Engineer: The target is the catalytic subunit of molybdopterin synthase from Spirochaetota. Its site spans helices, strands and loops, and our binder is a 63-residue minibinder.

Target: MKKIILQNEPIDMAQMLHEVESDSDGAVVSFVGKVRKNSRGKNVLHLEYEAYREMARKELAKAADEAEEKWGISNCLVAHRFGRIEVGEASIIIAVSSPHRHEAFLAAQYLIDTVKKKVPIWKKEYYSDGSSWINDKE

Starting binder: GIMLEKKEGDEVILKPIFDDQKTLKEHAKEAKEVMEEIAKDNDFKIKKIKQIGNDLYFYLKKQ

The predicted pose of the binder on its target:
Amino acid sequence: MKKIILQNEPIDMAQMLHEVESDSDGAVVSFVGKVRKNSRGKNVLHLEYEAYREMARKELAKAADEAEEKWGISNCLVAHRFGRIEVGEASIIIAVSSPHRHEAFLAAQYLIDTVKKKVPIWKKEYYSDGSSWINDKE
Amino acid sequence: GIMLEKKEGDEVILKPIFDDQKTLKEHAKEAKEVMEEIAKDNDFKIKKIKQIGNDLYFYLKKQ
């Protein structure tokens, strides 16, 4: 099973982990990206995430297919939340289920690297001093 | 990451965004490789690439 979820609603991490579980698999690996309270030397109030959703879905689906081909994983799920996201809330979960842990870790790493490198998803950070910044750590 | 700067009909402008310490030359090479792959995957053609300061803007047209 390969599932791409692009939503505005909060991510239900327990549900997402449950969806990838299989009795034939000995490992589940997940990555959770969260909104941090400090960034770029400033106090973060919240983020706003946006995407070019049709392109993002296609690139994520391709990356999931590649991960399955490369490592023979059983299930993977990528869920990304958009809109306003508060400090401490999750913006993304990537979950991978596999018979063995090595392939699950490699696939999870591949998926998050692909999101950050190739997928048209960006954020705007809003700071307590009234300033904002778009999609750059610098 | 990658930002949609503008979408107008069958044309889009994509801007790669870098959050590491690589040089502009290293970023430009990597960005071109990534954008060519994305254009192919989504049936776009890269019409031009424009550099403004340290930013690269990729002008794509849907085929």
């Amino acid at each position: 099973m390969k599932k791409i979820i692009l939503q505005n609603e909060p991510i239900d991490m327990a549900q997402m982990l449950h969806e990838v579980e299989s009795d034939s698999d000995g490992a589940v690996v997940s990555f959770v990206g969260k909104v941090r309270k400090n960034s770029r030397g400033k106090n973060v109030l919240h983020l706003e995430y946006e995407a070019y959703r049709e392109m993002a879905r296609k690139e994520l689906a391709k990356a999931a297919d590649e991960a399955e081909e490369k490592w023979g994983i059983s299930n993977c799920l990528v869920a990304h939340r958009f809109g306003r996201i508060e400090v401490g809330e999750a913006s993304i979960i990537i979950a991978v289920s596999s018979p063995h842990r090595h392939e699950a870790f490699l696939a999870a790493q591949y998926l998050i690297d692909t999101v950050k490198k190739k997928v048209p998803i960006w954020k705007k950070e809003y700071y307590s001093d009234g300033s904002s910044w778009i999609n750059d750590k610098e | 990451g990658i930002m949609l700067e503008k979408k107008e009909g069958d044309e889009v402008i994509l801007k790669p965004i870098f959050d590491d310490q690589k040089t502009l030359k290293e970023h430009a090479k990597e960005a071109k490789e990534v954008m060519e792959e994305i254009a192919k995957d989504n049936d776009f053609k890269i019409k031009k690439i424009k550099q403004i300061g340290n930013d690269l803007y990729f002008y794509l047209k849907k085929q």

Analyst: All structures and binding effects here are computed, not measured.

Engineer: The binder's loop residue F18 grazes target D136, while its helix residue D41 meets target K58, E59 and K62. Assess whether F18Y/D41L damages binding.

Analyst: It doesn't; predicted binding is stable, and the starting design remains the parent, our best so far. Y18 has no steady contact, while L41 packs against the same three residues. Losing salt bridges to target K62 may offset relief from repulsion by target E59.

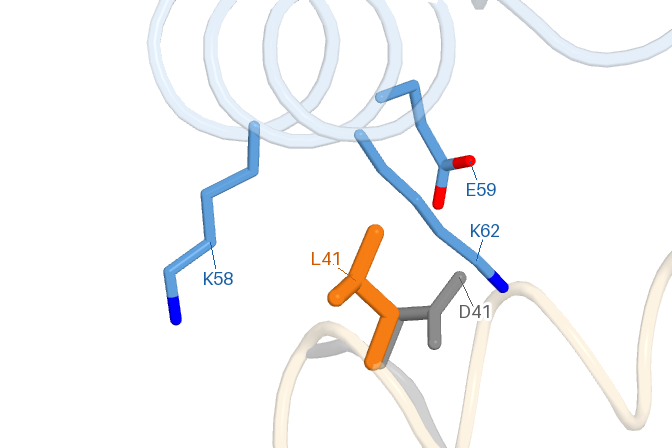
D41L beside target K58, E59 and K62, with the old side chain gray, the new one orange and target residues blue. In every panel, a dashed line is a polar contact in that particular model; the text counts only contacts that most of the models share.

Engineer: K7, on the binder's first strand, lies against target Y52, and helix residue E37 forms salt bridges with target K62 and K118. Does K7I/E37D sacrifice binding strength?

Analyst: No, predicted strength is preserved, and the parent stays. I7 still meets target Y52, while the shorter D37 only brushes target K118, so those bridges seem dispensable here.

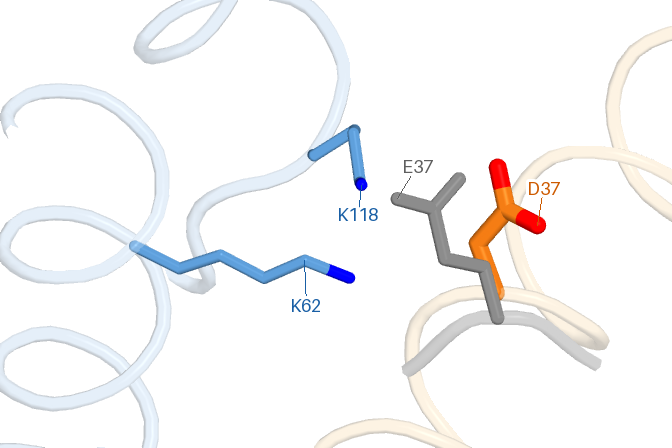
E37D near target K62 and K118.

Engineer: E37A/N42L removes that glutamate and the helix asparagine that touches target M55 and hydrogen-bonds to target E59. Claim: this mutant binds better than the parent. Agree or disagree?

Analyst: Disagree; it is predicted to bind far worse, with no reliable placement. Since shortening residue 37 is tolerated, I suspect the lost hydrogen bond, though neither change is isolated.

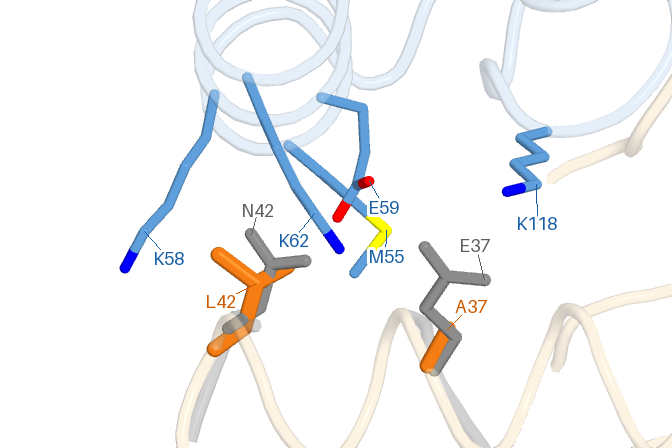
N42L and E37A overlaid on the parent's pose, near target M55, E59, K62 and K118.

Engineer: In the binder's strands, E8 has no steady contact and L14 touches target M55. Does E8N/L14F bind more tightly than the parent?

Analyst: No; modelled binding is weaker. F14 reaches target Y52 as well, but binder V12 loses that residue, and binder I2 loses its backbone hydrogen bond to target I121. The ring may displace its neighbours.

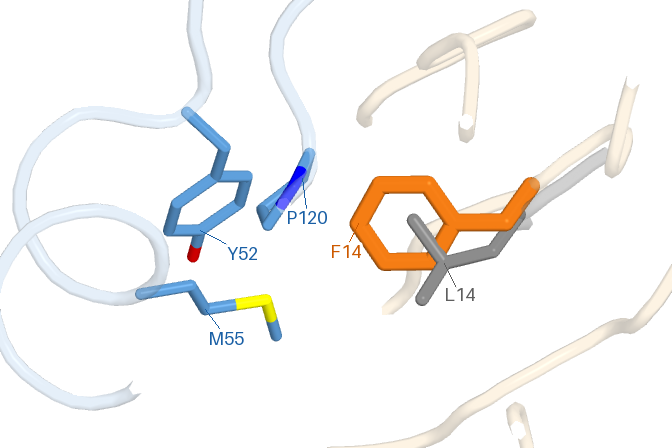
L14F among target Y52, M55 and P120.

Engineer: V12I/D41K changes the second-strand valine against target Y52 and the aspartate paired with target K62. Does it reduce affinity?

Analyst: Yes, predicted affinity falls sharply, and no dependable pose emerges. Leucine is tolerated at 41, so repulsion from nearby target lysines is likelier than a need for aspartate. I12 may also contribute.

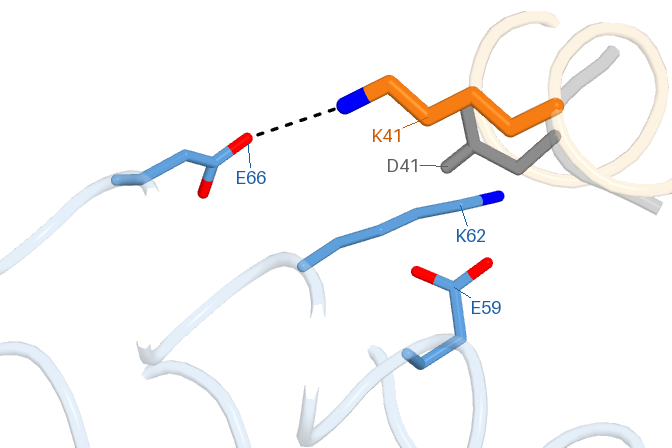
D41K near target E59, K62 and E66.

Engineer: Binder G1 makes only a backbone hydrogen bond to target K116, and helix residue I38 rests on target M55 and K118. What does G1M/I38L do to the strength of the complex?

Analyst: It strengthens it in the prediction, and this mutant becomes the parent. M1 keeps the bond and adds packing on target W122, K123 and W133, while L38 retains only target M55. A flexible, nonpolar chain covering tryptophans plausibly explains the gain, though the changes come together.

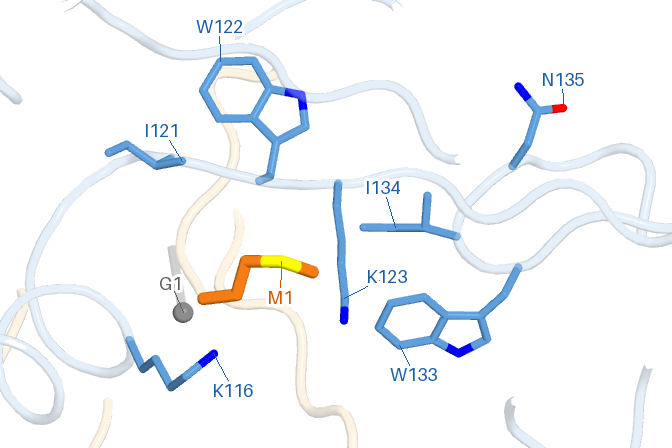
G1M with target K116, W122, K123 and W133.

Engineer: P16, on the binder's second strand, has no steady contact, and F44, on its third, touches target M55. Assess whether P16R/F44M damages binding.

Analyst: It doesn't; computed binding improves, and both changes carry forward. R16 makes no lasting contact, and M44 keeps target M55. Binder L14 regains that methionine and binder D19 pairs with target R40, though the first strand loses backbone hydrogen bonds. The benefit may be an indirect adjustment of fit.

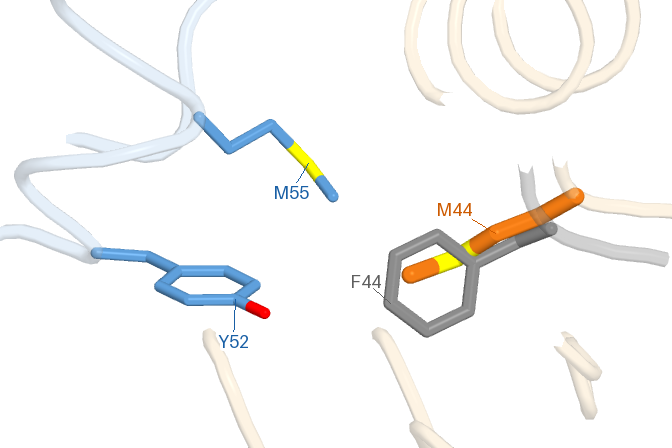
F44M near target Y52 and M55.

Engineer: Binder K7 now touches target Y52 and forms a salt bridge with target E54, while L38 meets target M55 and E59. Does K7Y/L38I sacrifice binding strength?

Analyst: Yes, much of the predicted strength goes. Y7 holds no steady contact, while I38 packs against target M55 and K118. The earlier isoleucine at 7 keeps its hold on target Y52 and is tolerated, so losing that packing may matter, along with the salt bridge.

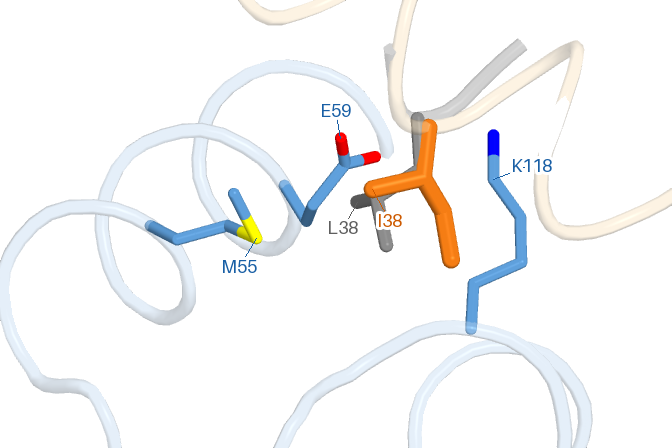
L38I beside target M55, E59 and K118.

Engineer: I17V/L38I pairs the same helix change with trimming a second-strand residue that has no steady contact. Claim: it beats the parent. Agree or disagree?

Analyst: Agree, it is predicted to bind better and becomes the parent. V17's backbone hydrogen-bonds to target N135, and I38 again trades target E59 for K118. Either could help, and the result points to K7Y as the previous mutant's problem.

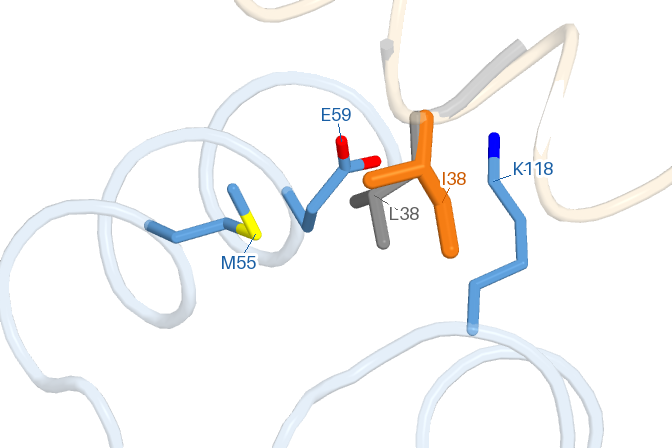
L38I against target M55, E59 and K118.

Engineer: Binder M1 and M3 both lie on target W122 and W133, with M1 also reaching target I134 and N135. Does M1I/M3F bind more tightly?

Analyst: No; predicted binding is much weaker. Both replacements keep target W122 but leave W133 for residues further along the target chain. Branched or rigid side chains may follow the tryptophans less well than methionine.

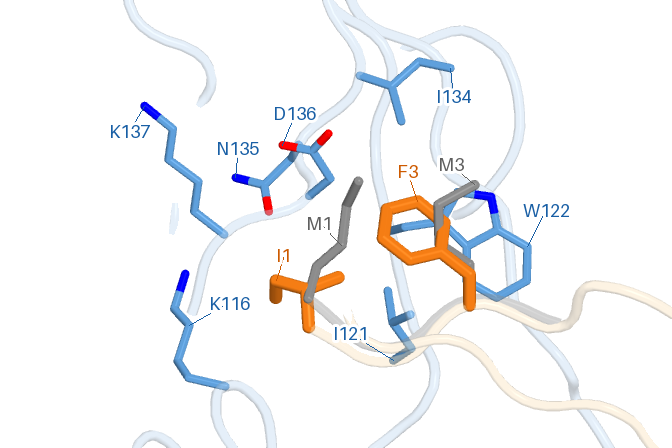
M1I and M3F near target W122, I134, N135 and D136.

Engineer: On the binder's helix, V34 touches target K117 and K118, and I38 touches target M55 and K118. Does V34F/I38Y reduce affinity?

Analyst: Yes, it greatly reduces computed affinity. The binder sits differently, with both rings on target Y52 and F34 also on target M55 and P120. The original fit probably lacks room for so much bulk.

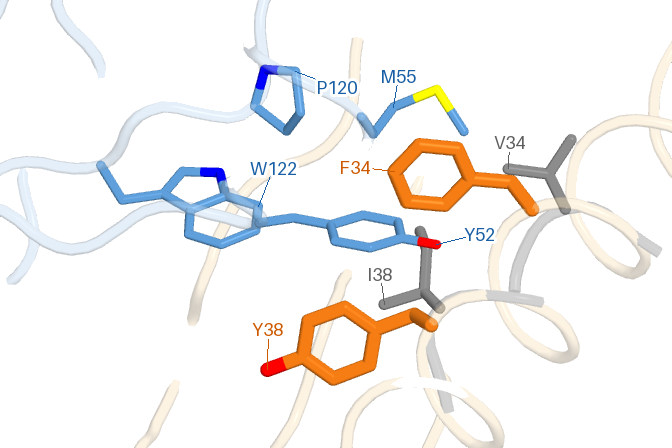
V34F and I38Y near target Y52, M55 and P120, with the parent overlaid on the new pose.

Engineer: Binder R16 grazes target N135, and N42 contacts target M55 and E59. What does R16Q/N42H do to the complex?

Analyst: It is predicted to weaken it. Q16 has no steady contact, while H42 keeps the packing and hydrogen bond and adds target K58. Those contacts don't explain the decline, though binder M1 also loses target W133.

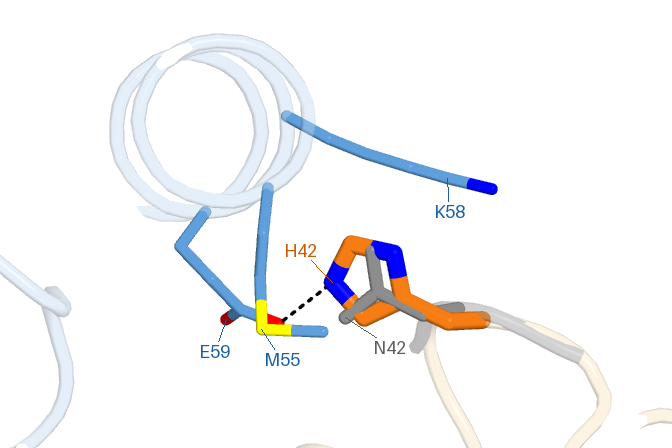
N42H beside target M55, K58 and E59.

Engineer: First-strand I2 rests on target K118 and P120, sharing that lysine with binder I38. Assess whether I2P/I38Y damages binding.

Analyst: It does; predicted binding suffers badly, with no trustworthy pose. Proline may distort the strand, and tyrosine may again crowd position 38.

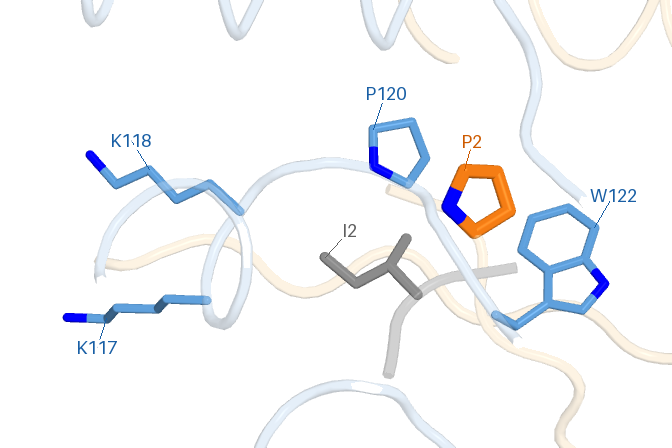
I2P near target K117, K118, P120 and W122.

Engineer: D19Y/I38M changes a loop residue now skimming target R40 and N135, plus the isoleucine on target M55 and K118. Does it sacrifice strength?

Analyst: Yes, modelled strength drops steeply. Y19 only brushes target N135. M38 meets target M55, E59 and P120 but not K118, and binder D41 loses its salt bridge to that lysine. The longer chain may unsettle the helix.

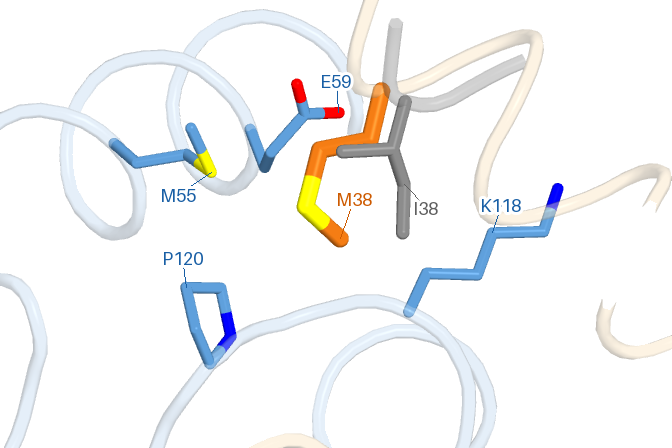
I38M among target M55, E59, K118 and P120.

Engineer: First-strand L4 spans target Y52 and W122. Claim: L4Y/D19Q, which also changes that lightly engaged loop residue, binds better. Agree or disagree?

Analyst: Disagree; it is expected to bind far worse. Neither new residue holds a contact, and binder M1 loses target W122, W133 and I134. Tyrosine may be too large here, dislodging the strand.

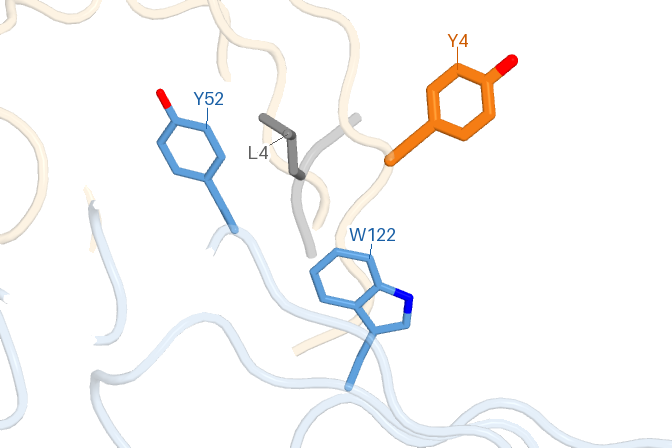
L4Y with target Y52 and W122.

Engineer: M3L/D19N replaces the methionine on both target tryptophans and the same loop aspartate. Does it bind more tightly than the parent?

Analyst: No; computed binding is weaker. N19 makes only glancing contacts, L3 keeps just target W122, and binder M1 loses target W133 and I134. Methionine's reach seems useful at position 3.

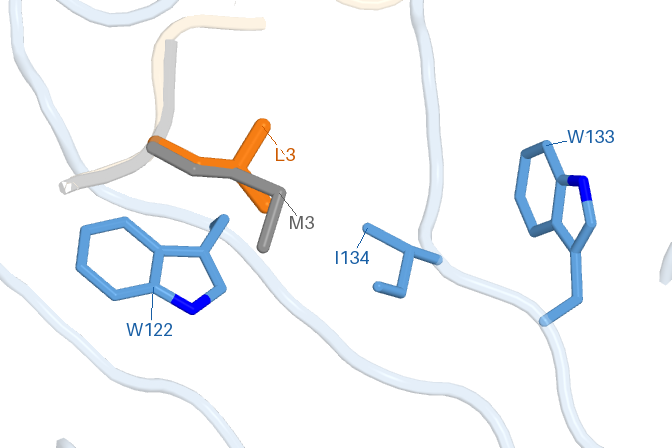
M3L near target W122, W133 and I134.

Engineer: L4F/I38L alters the leucine on target Y52 and W122 and the isoleucine on target M55 and K118. Does it reduce affinity?

Analyst: Yes, predicted affinity is far lower. The pose shifts, F4 loses target Y52, L38 trades target K118 for E59, and binder M1 leaves both tryptophans. Earlier parents carry L38, so the ring at 4 is the likelier cause.

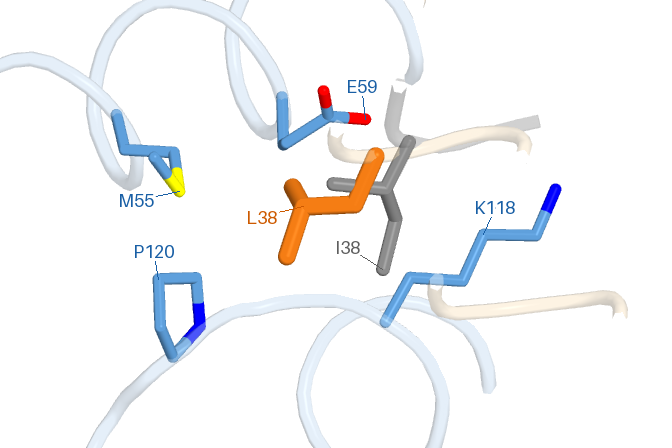
I38L beside target M55, E59, K118 and P120.

Engineer: Binder F18 now brushes target N135, and I38 still rests on target M55 and K118. What does F18Y/I38D do to the complex?

Analyst: It greatly weakens the modelled complex, leaving the pose uncertain. F18Y is tolerated in the first mutant, which suggests the trouble is a negative charge against the target's nonpolar M55 and near its acidic E59.

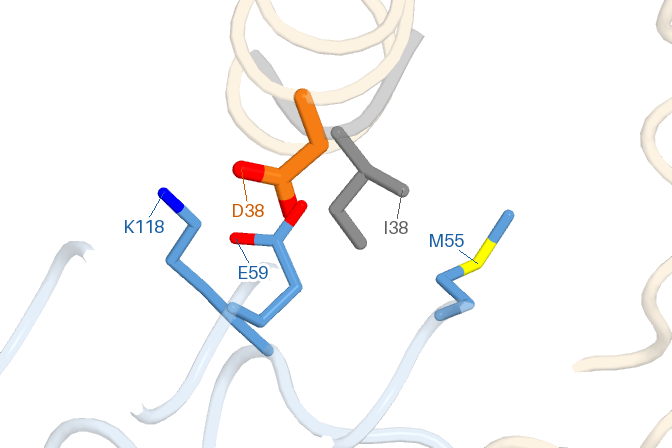
I38D overlaid on the parent's pose, near target M55, E59 and K118.

Engineer: Binder L4 contacts target Y52 and W122, and L14 contacts target M55. Assess whether L4E/L14Y damages binding.

Analyst: It does; predicted binding suffers severely, and no convincing placement emerges. Glutamate probably suits the aromatic patch poorly, while tyrosine at 14 may crowd its neighbours as phenylalanine seems to.

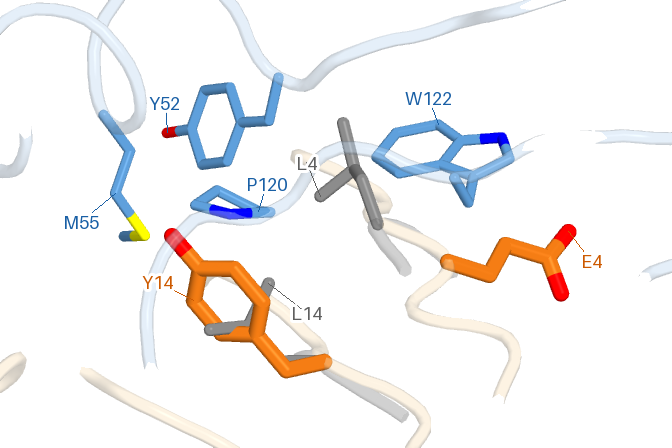
L4E and L14Y overlaid on the parent's pose, near target Y52, M55, P120 and W122.

Engineer: Which design is best overall?

Analyst: The one carrying G1M/P16R/I17V/F44M, with position 38 back at isoleucine. It is predicted to bind far better than the start, with a confidently modelled interface.

Final binder: MIMLEKKEGDEVILKRVFDDQKTLKEHAKEAKEVMEEIAKDNDMKIKKIKQIGNDLYFYLKKQ

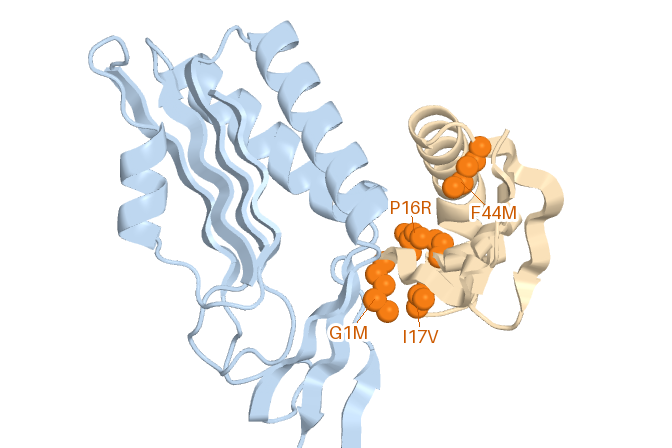
The final complex, with the target pale blue, the binder pale orange and side chains that differ from the start as orange spheres.

Engineer: What does this target want from a binder?

Analyst: Since the changes come in pairs, preferences at single positions are inferences. On the binder's first strand, the predictions favor flexible methionines at 1 and 3 over target W122 and W133, isoleucine at 2 against target P120, and leucine at 4 spanning target Y52 and W122. Position 7 should keep its packing on target Y52, with lysine also pairing with target E54. On the second strand, they favor leucine at 14 against target M55 and valine at 17, its backbone bonded to target N135.

On the helix, they favor modest aliphatic side chains: valine at 34 against target K117 and K118, and isoleucine at 38 against target M55 and K118. Asparagine at 42 supplies a hydrogen bond to target E59. They disfavor aromatic rings at binder positions 3, 4, 7, 14, 34 and 38, acids at 4 and 38, methionine at 38, proline at 2 and lysine at 41.